Designing a minibinder against a Commensalibacter CHC2-type zinc finger domain protein

Target sequence: MMSVYVKTNSFRATPYKSLINYKEIKEKALAHSHLLLKTWLPNGVIKAHEYIALNPTRHDQHLGSFRINMRSGQWADFATSDRGGDLIALLAYLDHSTQSQATHKISSLLGLEAHHVR

Starting binder, 71 residues: DEDDVISPGGWTMRALEEAFVAAIDRLERNGTPRQRRRAARFLQSQMNAKLLRRLRRRHPEHFRLFEEYLQ

Here is the predicted structure of the unmutated complex.
């Protein structure tokens, strides 16, 4: 990616301050996956780099079919075929929200400034 | 060997075996024919021949249901 975002700290209002860097937020989310997953899915357990949890989007009472790979951020519910490639997609799924909304929420949770990549 | 990644989604043989059993159990308790077929096709897409032989050997009733769901 050849995109460059610009940060300025001289004034409070620049158009580049609202830019979202999805790749950066995706990478930061994965680096904090333990914290985020325990926050979003507190009933889950960690086994061999996987987070195994009840899927709150359905009446799920038995562990095993909803899994998040903590190394890659990929996740799946093998009972429904719902799946995604990163923790941004996971939060959007859990909240029934857009990717942009999930990215901003993760940025806020981690104390990061969201930057949109053009 | 069980910890080796074997699928496009980055899942190990052990993870897929556990997910297979849990998903089939769930779908038998509470799944429509459409839901069963969709899940079985997804499970199938993540497996290789070694895992299929293992599932047939270790979980023969789940494997029978899985095959039925694919129909």
């Amino acid at each position: 990616m050849m995109s460059v975002y610009v940060k300025t700290n001289s004034f409070r209002a620049t158009p580049y301050k609202s830019l979202i860097n999805y790749k950066e937020i995706k990478e930061k989310a994965l680096a904090h996956s333990h914290l985020l997953l325990k926050t979003w899915l507190p009933n889950g357990v960690i086994k061999a780099h996987e987070y195994i949890a009840l899927n709150p989007t359905r009446h799920d009472q038995h562990l095993g079919s909803f899994r998040i790979n903590m190394r890659s951020g990929q996740w799946a519910d093998f009972a429904t075929s719902d799946r995604g490639g990163d923790l941004i997609a996971l939060l959007a799924y859990l909240d029934h929200s857009t990717q942009s909304q999930a990215t901003h929420k993760i940025s806020s949770l981690l104390g990061l400034e969201a930057h949109h990549v053009r | 060997d069980e910890d080796d990644v074997i699928s496009p989604g980055g899942w190990t043989m052990r993870a897929l075996e556990e997910a297979f059993v849990a998903a089939i159990d769930r779908l038998e308790r509470n799944g429509t024919p459409r839901q069963r077929r969709r899940a079985a096709r997804f499970l199938q897409s993540q497996m290789n021949a070694k895992l299929l032989r293992r599932l047939r050997r270790r979980h023969p009733e789940h494997f029978r249901l899985f095959e039925e769901y694919l129909q």

The target is a zinc finger CHC2-type domain-containing protein from Commensalibacter. Its site combines strand residues, including Lys47, Glu50, Arg67 and Asn69, with loops carrying Arg58, His62, Ser65, Phe78 and Ala79. The binder faces it with an early loop and its first two helices.

All structures and outcomes here are computed, and none has been confirmed by experiment. Each step mutates the best design so far, called the reference, and is compared with it.

Step 1. Problem: What happens on changing binder arginine 14 to glutamine, in helix 1? Solution: Predicted affinity increases greatly, and this becomes the reference. Arg14 sits near the target's Lys47, which is also positive, whereas neutral Gln14 only grazes it. Relief of charge repulsion is the likely benefit.

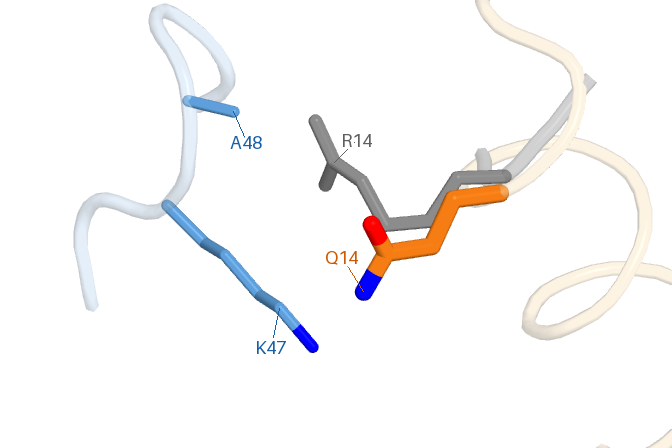
Arginine 14 to glutamine near target Lys47 and Ala48, with the old side chain gray, the new one orange and target residues blue. Throughout, dashed lines are the polar contacts of just the one model drawn; the text follows the consensus of the predictions, so the two can differ.

Step 2. Problem: What about alanine 23 to threonine in helix 1, with glutamate 68 to arginine in helix 4? Solution: Computed binding goes down sharply, so the reference stays. Thr23 keeps the contacts with target Phe78 and Ala79 and adds a hydrogen bond to Ser65, which loses its contact with binder Ala22. Binder position 68 has no lasting target contact either way. These contacts do not clearly explain the loss, and neither mutation is isolated.

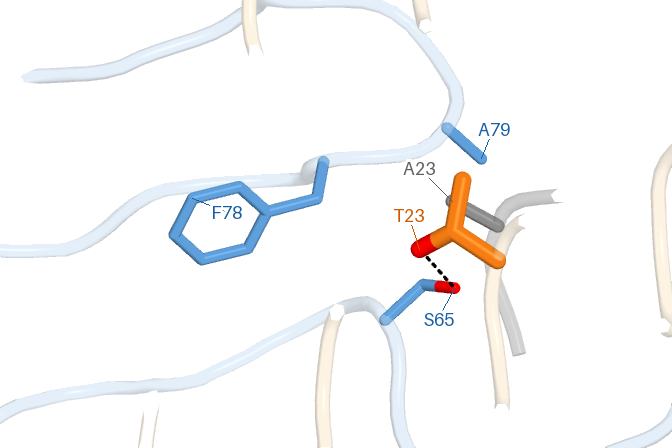
Alanine 23 to threonine beside target Ser65, Phe78 and Ala79.

Step 3. Problem: How does the binder respond to leucine 16 to glutamate in helix 1 and phenylalanine 42 to alanine in helix 2? Solution: The modelled interaction gets much weaker, and both are discarded. Leu16 and Phe42 lie against target Phe78, with Phe42 also covering target Ala76, Ser81 and Arg83. The variant cannot be placed reliably, plausibly because this hydrophobic cluster loses a ring and gains a charge.

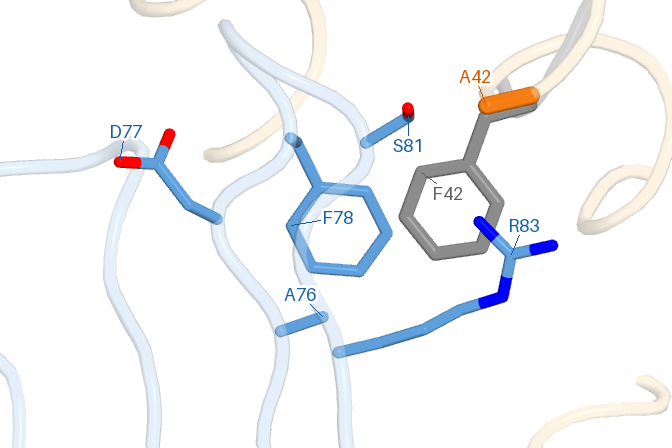
Phenylalanine 42 to alanine, overlaid on the reference pose, near target Ala76, Phe78 and Arg83.

Step 4. Problem: What follows from glutamine 14 to arginine with alanine 15 to serine, both in helix 1? Solution: Predicted affinity holds about level, and the reference stands. Ser15 hydrogen-bonds to target Glu50 and Arg67, which Ala15 only brushes, while Arg14 makes no stable contact. The new bonds may offset the cost of restoring arginine.

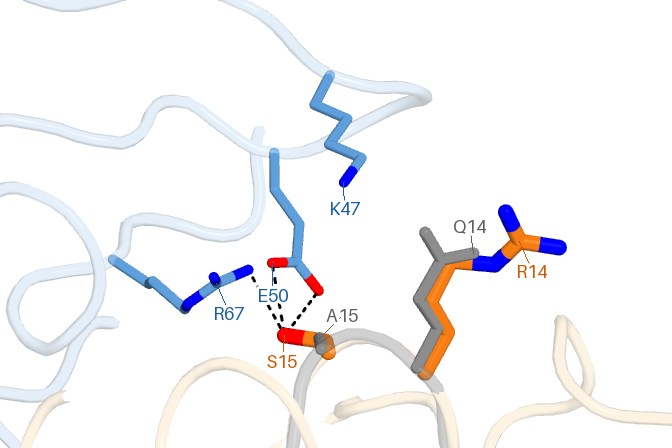
Alanine 15 to serine and glutamine 14 to arginine, with target Lys47, Glu50 and Arg67.

Step 5. Problem: What does alanine 23 to valine do alone? Solution: Computed binding falls steeply, and valine is dropped. Val23 still meets target Phe78 and Ala79, but binder Ala22 loses touch with target Ser65. Extra bulk with no polar group to offer Ser65 may fit poorly here.

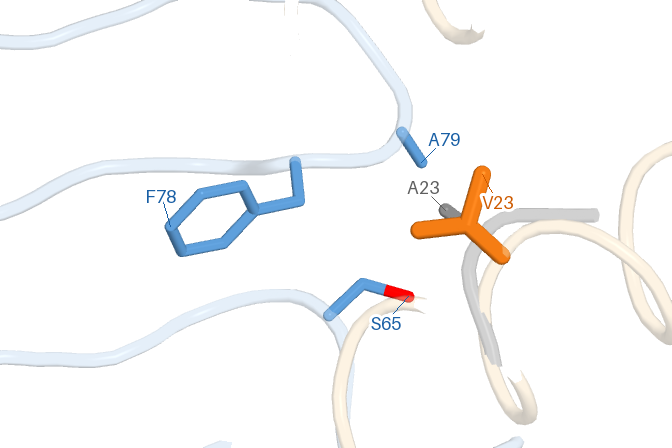
Alanine 23 to valine beside target Ser65, Phe78 and Ala79.

Step 6. Problem: How do proline 8 to isoleucine in the early loop and glutamate 18 to lysine in helix 1 fare? Solution: Predicted affinity decreases greatly, so neither is kept. Glu18 forms salt bridges with target Lys47 and Arg67, while Lys18 merely skims target Gly64 and Arg67. Position 8 loses a faint contact with target Gln74. Reversing the charge beside a positive patch is the likelier cause, though it is not tested alone.

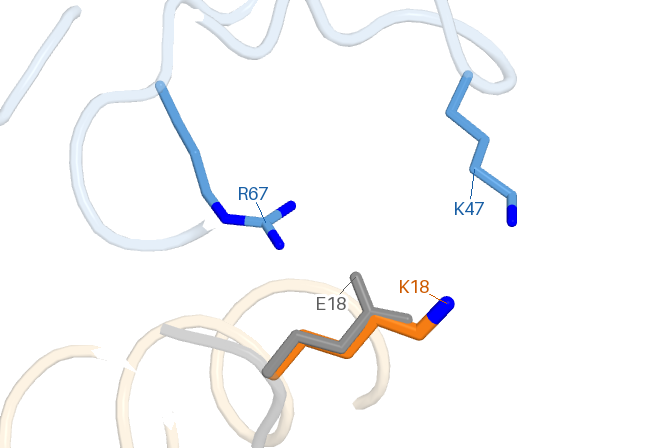
Glutamate 18 to lysine near target Lys47 and Arg67.

Step 7. Problem: What is the effect of alanine 23 to phenylalanine? Solution: The modelled interaction becomes far weaker, leaving the reference unchanged. No dependable bound arrangement emerges. The space where alanine's methyl group meets target Phe78 and Ala79 probably cannot hold an aromatic ring.

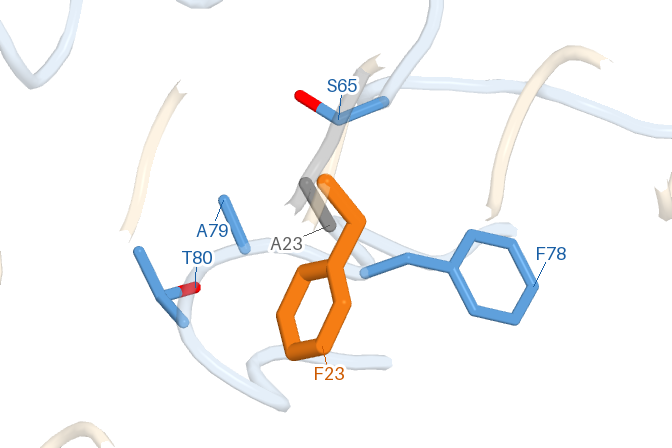
Alanine 23 to phenylalanine, overlaid on the reference pose, with target Ser65, Phe78, Ala79 and Thr80.

Step 8. Problem: What comes of alanine 23 to methionine with phenylalanine 42 to tryptophan? Solution: Computed binding goes down a long way, and the pair is set aside. Both original residues touch target Phe78, and both replacements are larger. Crowding is a reasonable guess, but the variant's placement is too uncertain to show it.

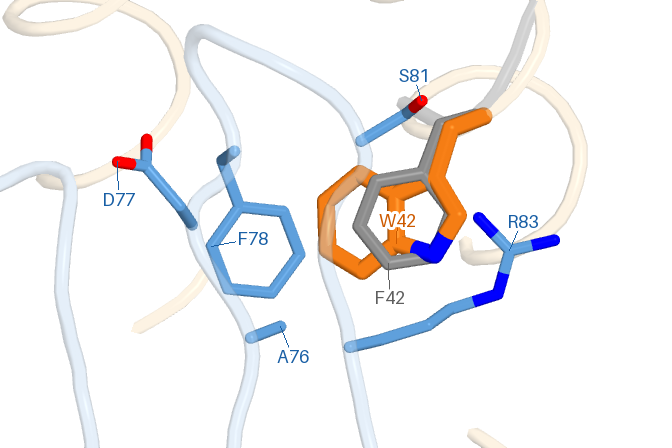
Phenylalanine 42 to tryptophan, overlaid on the reference pose, near target Phe78, Ser81 and Arg83.

Step 9. Problem: What about leucine 16 to isoleucine, together with alanine 39 to glycine in helix 2? Solution: Predicted affinity drops sharply, and the reference remains. Leu16 rests on target Phe78 and Ala39 on target Ala79, but the variant has no trustworthy pose. Isoleucine branches differently, and glycine removes a methyl group and tends to loosen helices, so either could contribute.

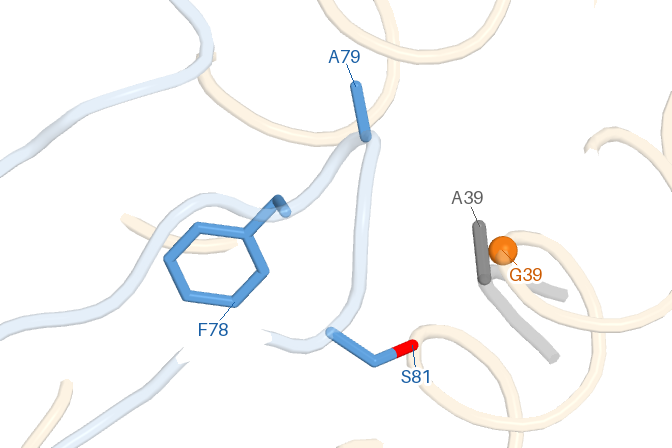
Alanine 39 to glycine near target Phe78, Ala79 and Ser81.

Step 10. Problem: How does arginine 29 to glutamate, in helix 1, affect the design? Solution: Computed binding is essentially unchanged, and Arg29 stays. Arginine lies against target His62, and glutamate hydrogen-bonds to the same residue. This position seems to accept either charge.

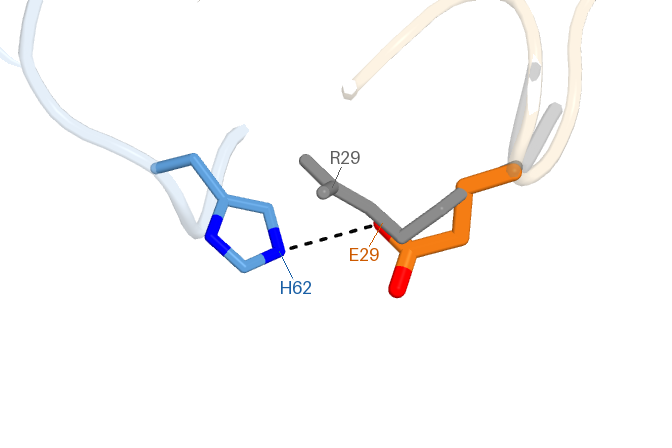
Arginine 29 to glutamate beside target His62.

Step 11. Problem: What results from alanine 23 to arginine with arginine 29 to lysine? Solution: The modelled interaction weakens greatly, and neither carries forward. The variant cannot be positioned with confidence. Lysine preserves the charge near target His62, so suspicion falls mainly on the long, charged Arg23 replacing a methyl group against target Phe78 and Ala79, though the two are not separated.

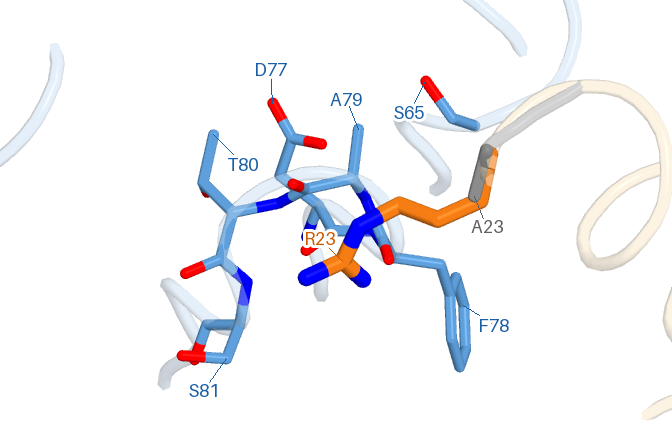
Alanine 23 to arginine, overlaid on the reference pose, near target Ser65, Phe78 and Ala79.

Step 12. Problem: What happens with alanine 22 to asparagine in helix 1 and phenylalanine 42 to isoleucine? Solution: There is a large decrease in predicted affinity, so the reference holds. Ala22 sits against target Gly64 and Ser65, and Phe42 spreads over the patch around target Phe78. Asparagine may crowd the loop, or isoleucine may cover the patch poorly. With no reliable pose, the cause stays open.

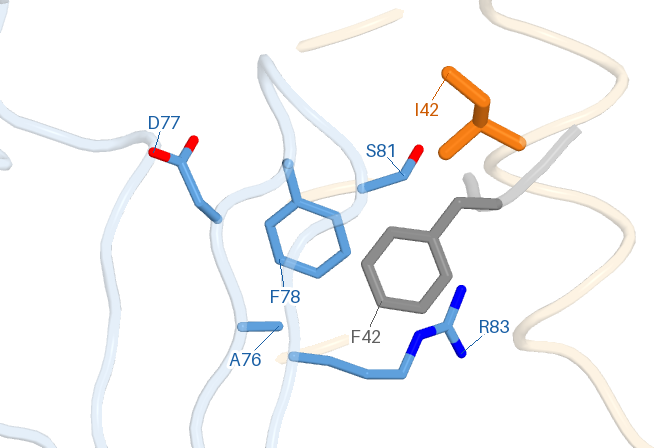
Phenylalanine 42 to isoleucine near target Ala76, Phe78, Ser81 and Arg83.

Step 13. Problem: How does alanine 23 to threonine fare alongside arginine 26 to glutamate, also in helix 1? Solution: Computed binding goes up, and both mutations join Gln14 in the new reference. Arg26 puts a positive charge near target Arg58, whereas Glu26 forms a salt bridge with it, although the target's negative Asp60 is close. Thr23 hydrogen-bonds to target Ser65, including a backbone bond, and retains the contacts with Phe78 and Ala79. Binder Arg38 gains a backbone hydrogen bond to target Ser81, while binder Ala22 loses its Ser65 contact. Better charge matching plausibly helps, but the gain belongs to the pair.

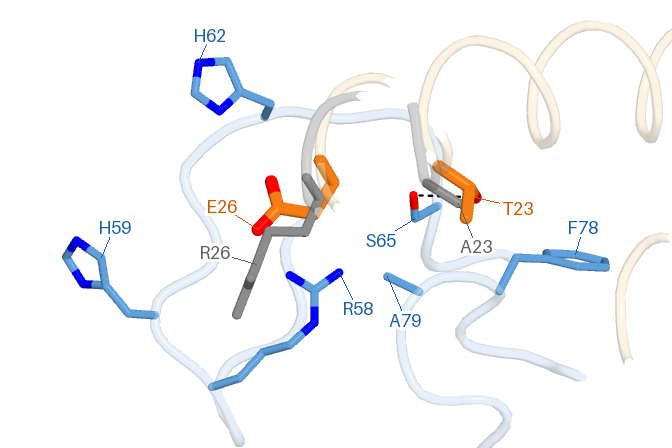
Alanine 23 to threonine and arginine 26 to glutamate, with target Arg58, Ser65, Phe78 and Ala79.

Step 14. Problem: What does glutamate 26 to tyrosine do? Solution: The modelled interaction is about as strong as before, and Glu26 is retained. Tyrosine trades the salt bridge for packing against target Arg58 and Ala79, and binder Arg29 stops resting on target His62. Avoiding a positive charge here may matter more than the bridge itself.

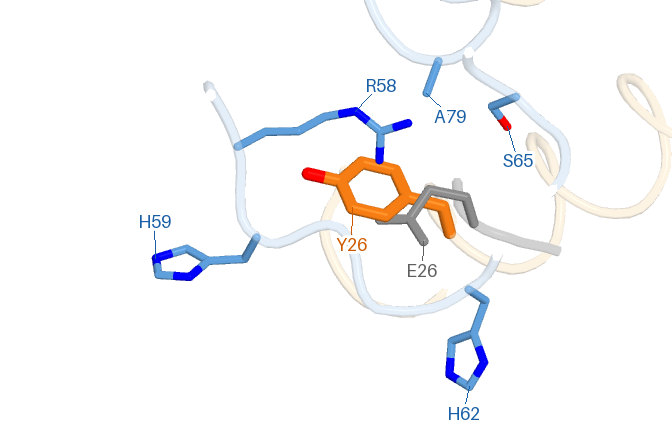
Glutamate 26 to tyrosine near target Arg58, His62 and Ala79.

Step 15. Problem: What follows from tryptophan 11 to glutamine, in the early loop? Solution: Predicted affinity decreases, so Trp11 stays. Its broad ring contacts target Glu50, Arg67, Ile68, Asn69, Gln74, Trp75 and Phe78, while Gln11 only grazes target His49. Binder Ala19 gains contact with target Arg67, but Thr23 loses its backbone bond with target Ser65. Lost aromatic packing probably explains the decline.

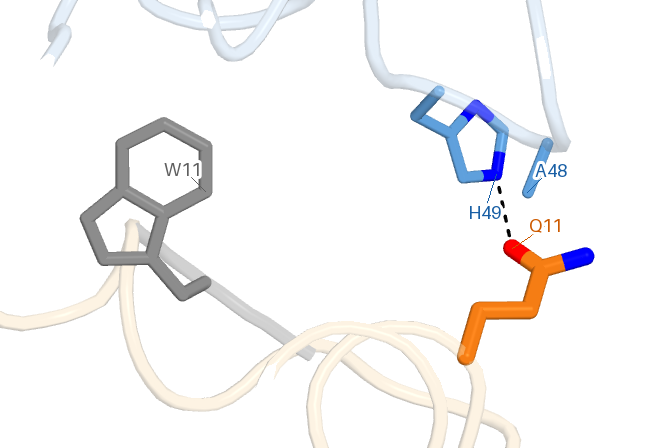
Tryptophan 11 to glutamine, with the old binder overlaid on the new pose, near target Ala48 and His49.

Step 16. Problem: What about tryptophan 11 to phenylalanine, with asparagine 48 to serine in a later loop? Solution: Computed binding hardly moves, and the reference is kept. Phe11 contacts target Arg67, Trp75, Ala76 and Phe78, and binder Pro8 gains a backbone hydrogen bond to target Gln74. Binder position 48 has no persistent contact in either form. A smaller aromatic ring appears sufficient at position 11.

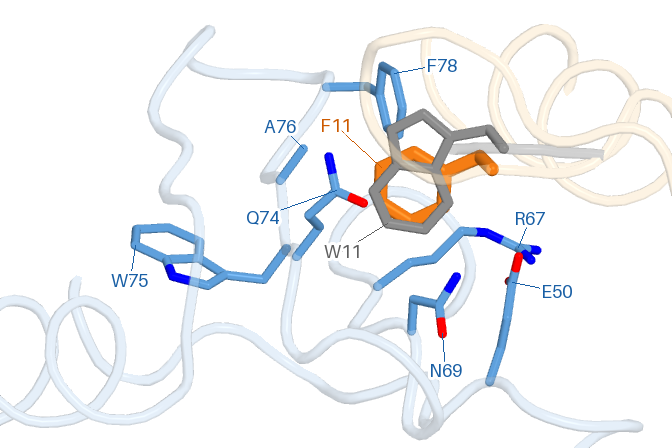
Tryptophan 11 to phenylalanine among target Arg67, Trp75, Ala76 and Phe78.

Step 17. Problem: How does the design respond to glutamine 14 to tryptophan? Solution: Predicted affinity stays about the same, and Gln14 remains. Trp14 lies against target Lys47 and Ala48, where glutamine makes only a glancing contact with Lys47. The added packing brings no evident benefit.

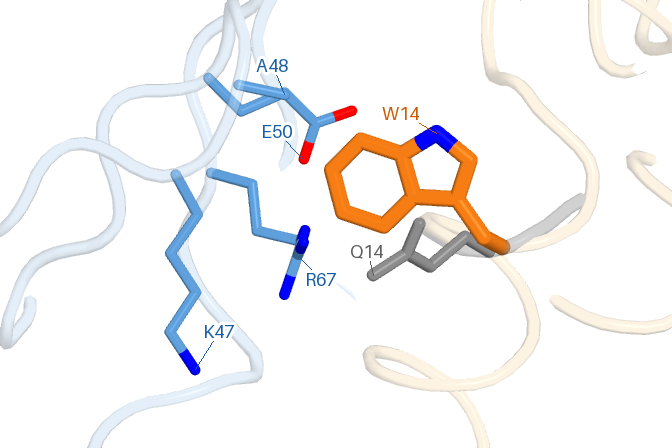
Glutamine 14 to tryptophan near target Lys47, Ala48, Glu50 and Arg67.

Step 18. Problem: What comes of glutamate 2 to aspartate, near the binder's N terminus, with threonine 23 to alanine? Solution: The modelled interaction shows no real change, so neither is adopted. Position 2 makes no lasting contact. Ala23 still meets target Phe78 and Ala79, but threonine's bonds to target Ser65 disappear, as does the backbone bond from binder Arg38 to target Ser81. In exchange, binder Ala22 touches Ser65 again and Glu26 reaches Ala79. This suggests that the mutation at position 26 supplies most of the gain in step 13.

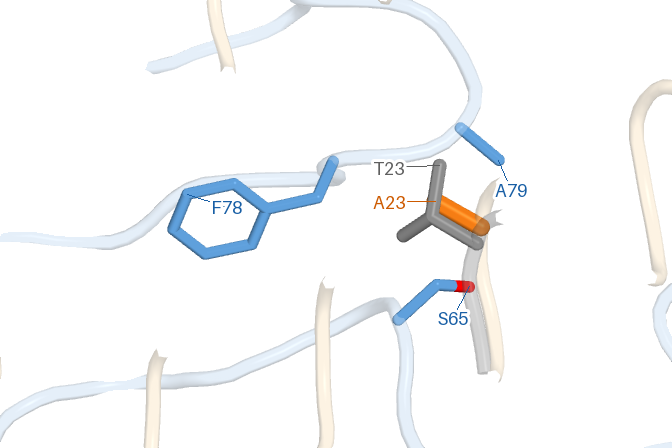
Threonine 23 to alanine beside target Ser65, Phe78 and Ala79.

Step 19. Problem: What is the effect of glutamine 14 to tyrosine? Solution: Computed binding remains level, and the reference stands. Tyr14 gives up the light touch on target Lys47 and finds no steady partner, which suggests that this contact contributes little.

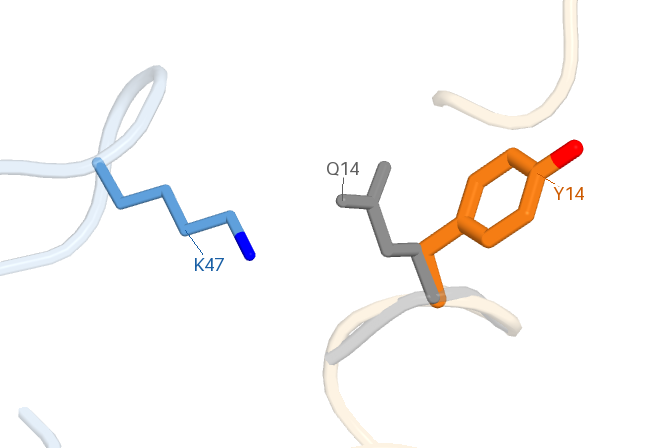
Glutamine 14 to tyrosine near target Lys47.

The best design overall comes from step 13 and carries arginine 14 to glutamine, alanine 23 to threonine and arginine 26 to glutamate. Its predicted affinity is far above that of the starting binder, and its interface is modelled with confidence.

Final binder: DEDDVISPGGWTMQALEEAFVATIDELERNGTPRQRRRAARFLQSQMNAKLLRRLRRRHPEHFRLFEEYLQ

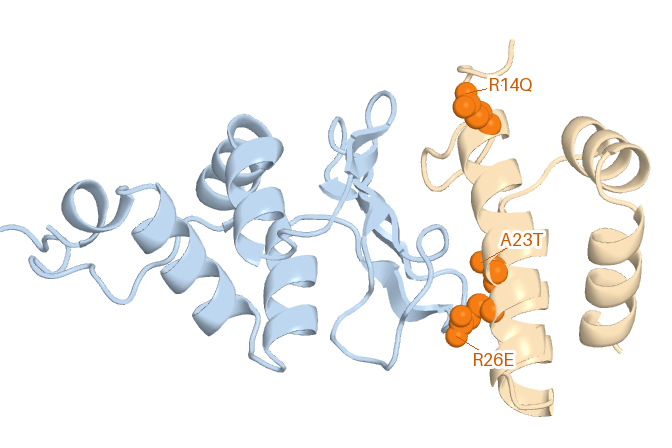
The final complex, with the target pale blue, the binder pale orange and side chains that differ from the start as orange spheres.

The predictions favor a binder that respects the target's positive charges. That means a neutral residue at binder position 14 near target Lys47, glutamate at 18 to pair with target Lys47 and Arg67, and glutamate or tyrosine at 26 beside target Arg58. Positive side chains are best avoided at these positions, although Arg14 is tolerated in the company of Ser15. Position 29 accepts arginine or glutamate.

They also favor an aromatic ring at binder position 11, lying across the target's strands, and hydrophobic cover for target Phe78 from binder Leu16, Ala19, Phe42 and Leu43. Small residues, binder Ala22 and Ala39, sit against the target's loops. The case for preserving positions 16, 18, 22, 39 and 42 rests on paired mutations, and that for 19 and 43 on contacts alone. At position 23, the predictions favor alanine, or threonine when Glu26 is present, and argue against valine and bulkier side chains.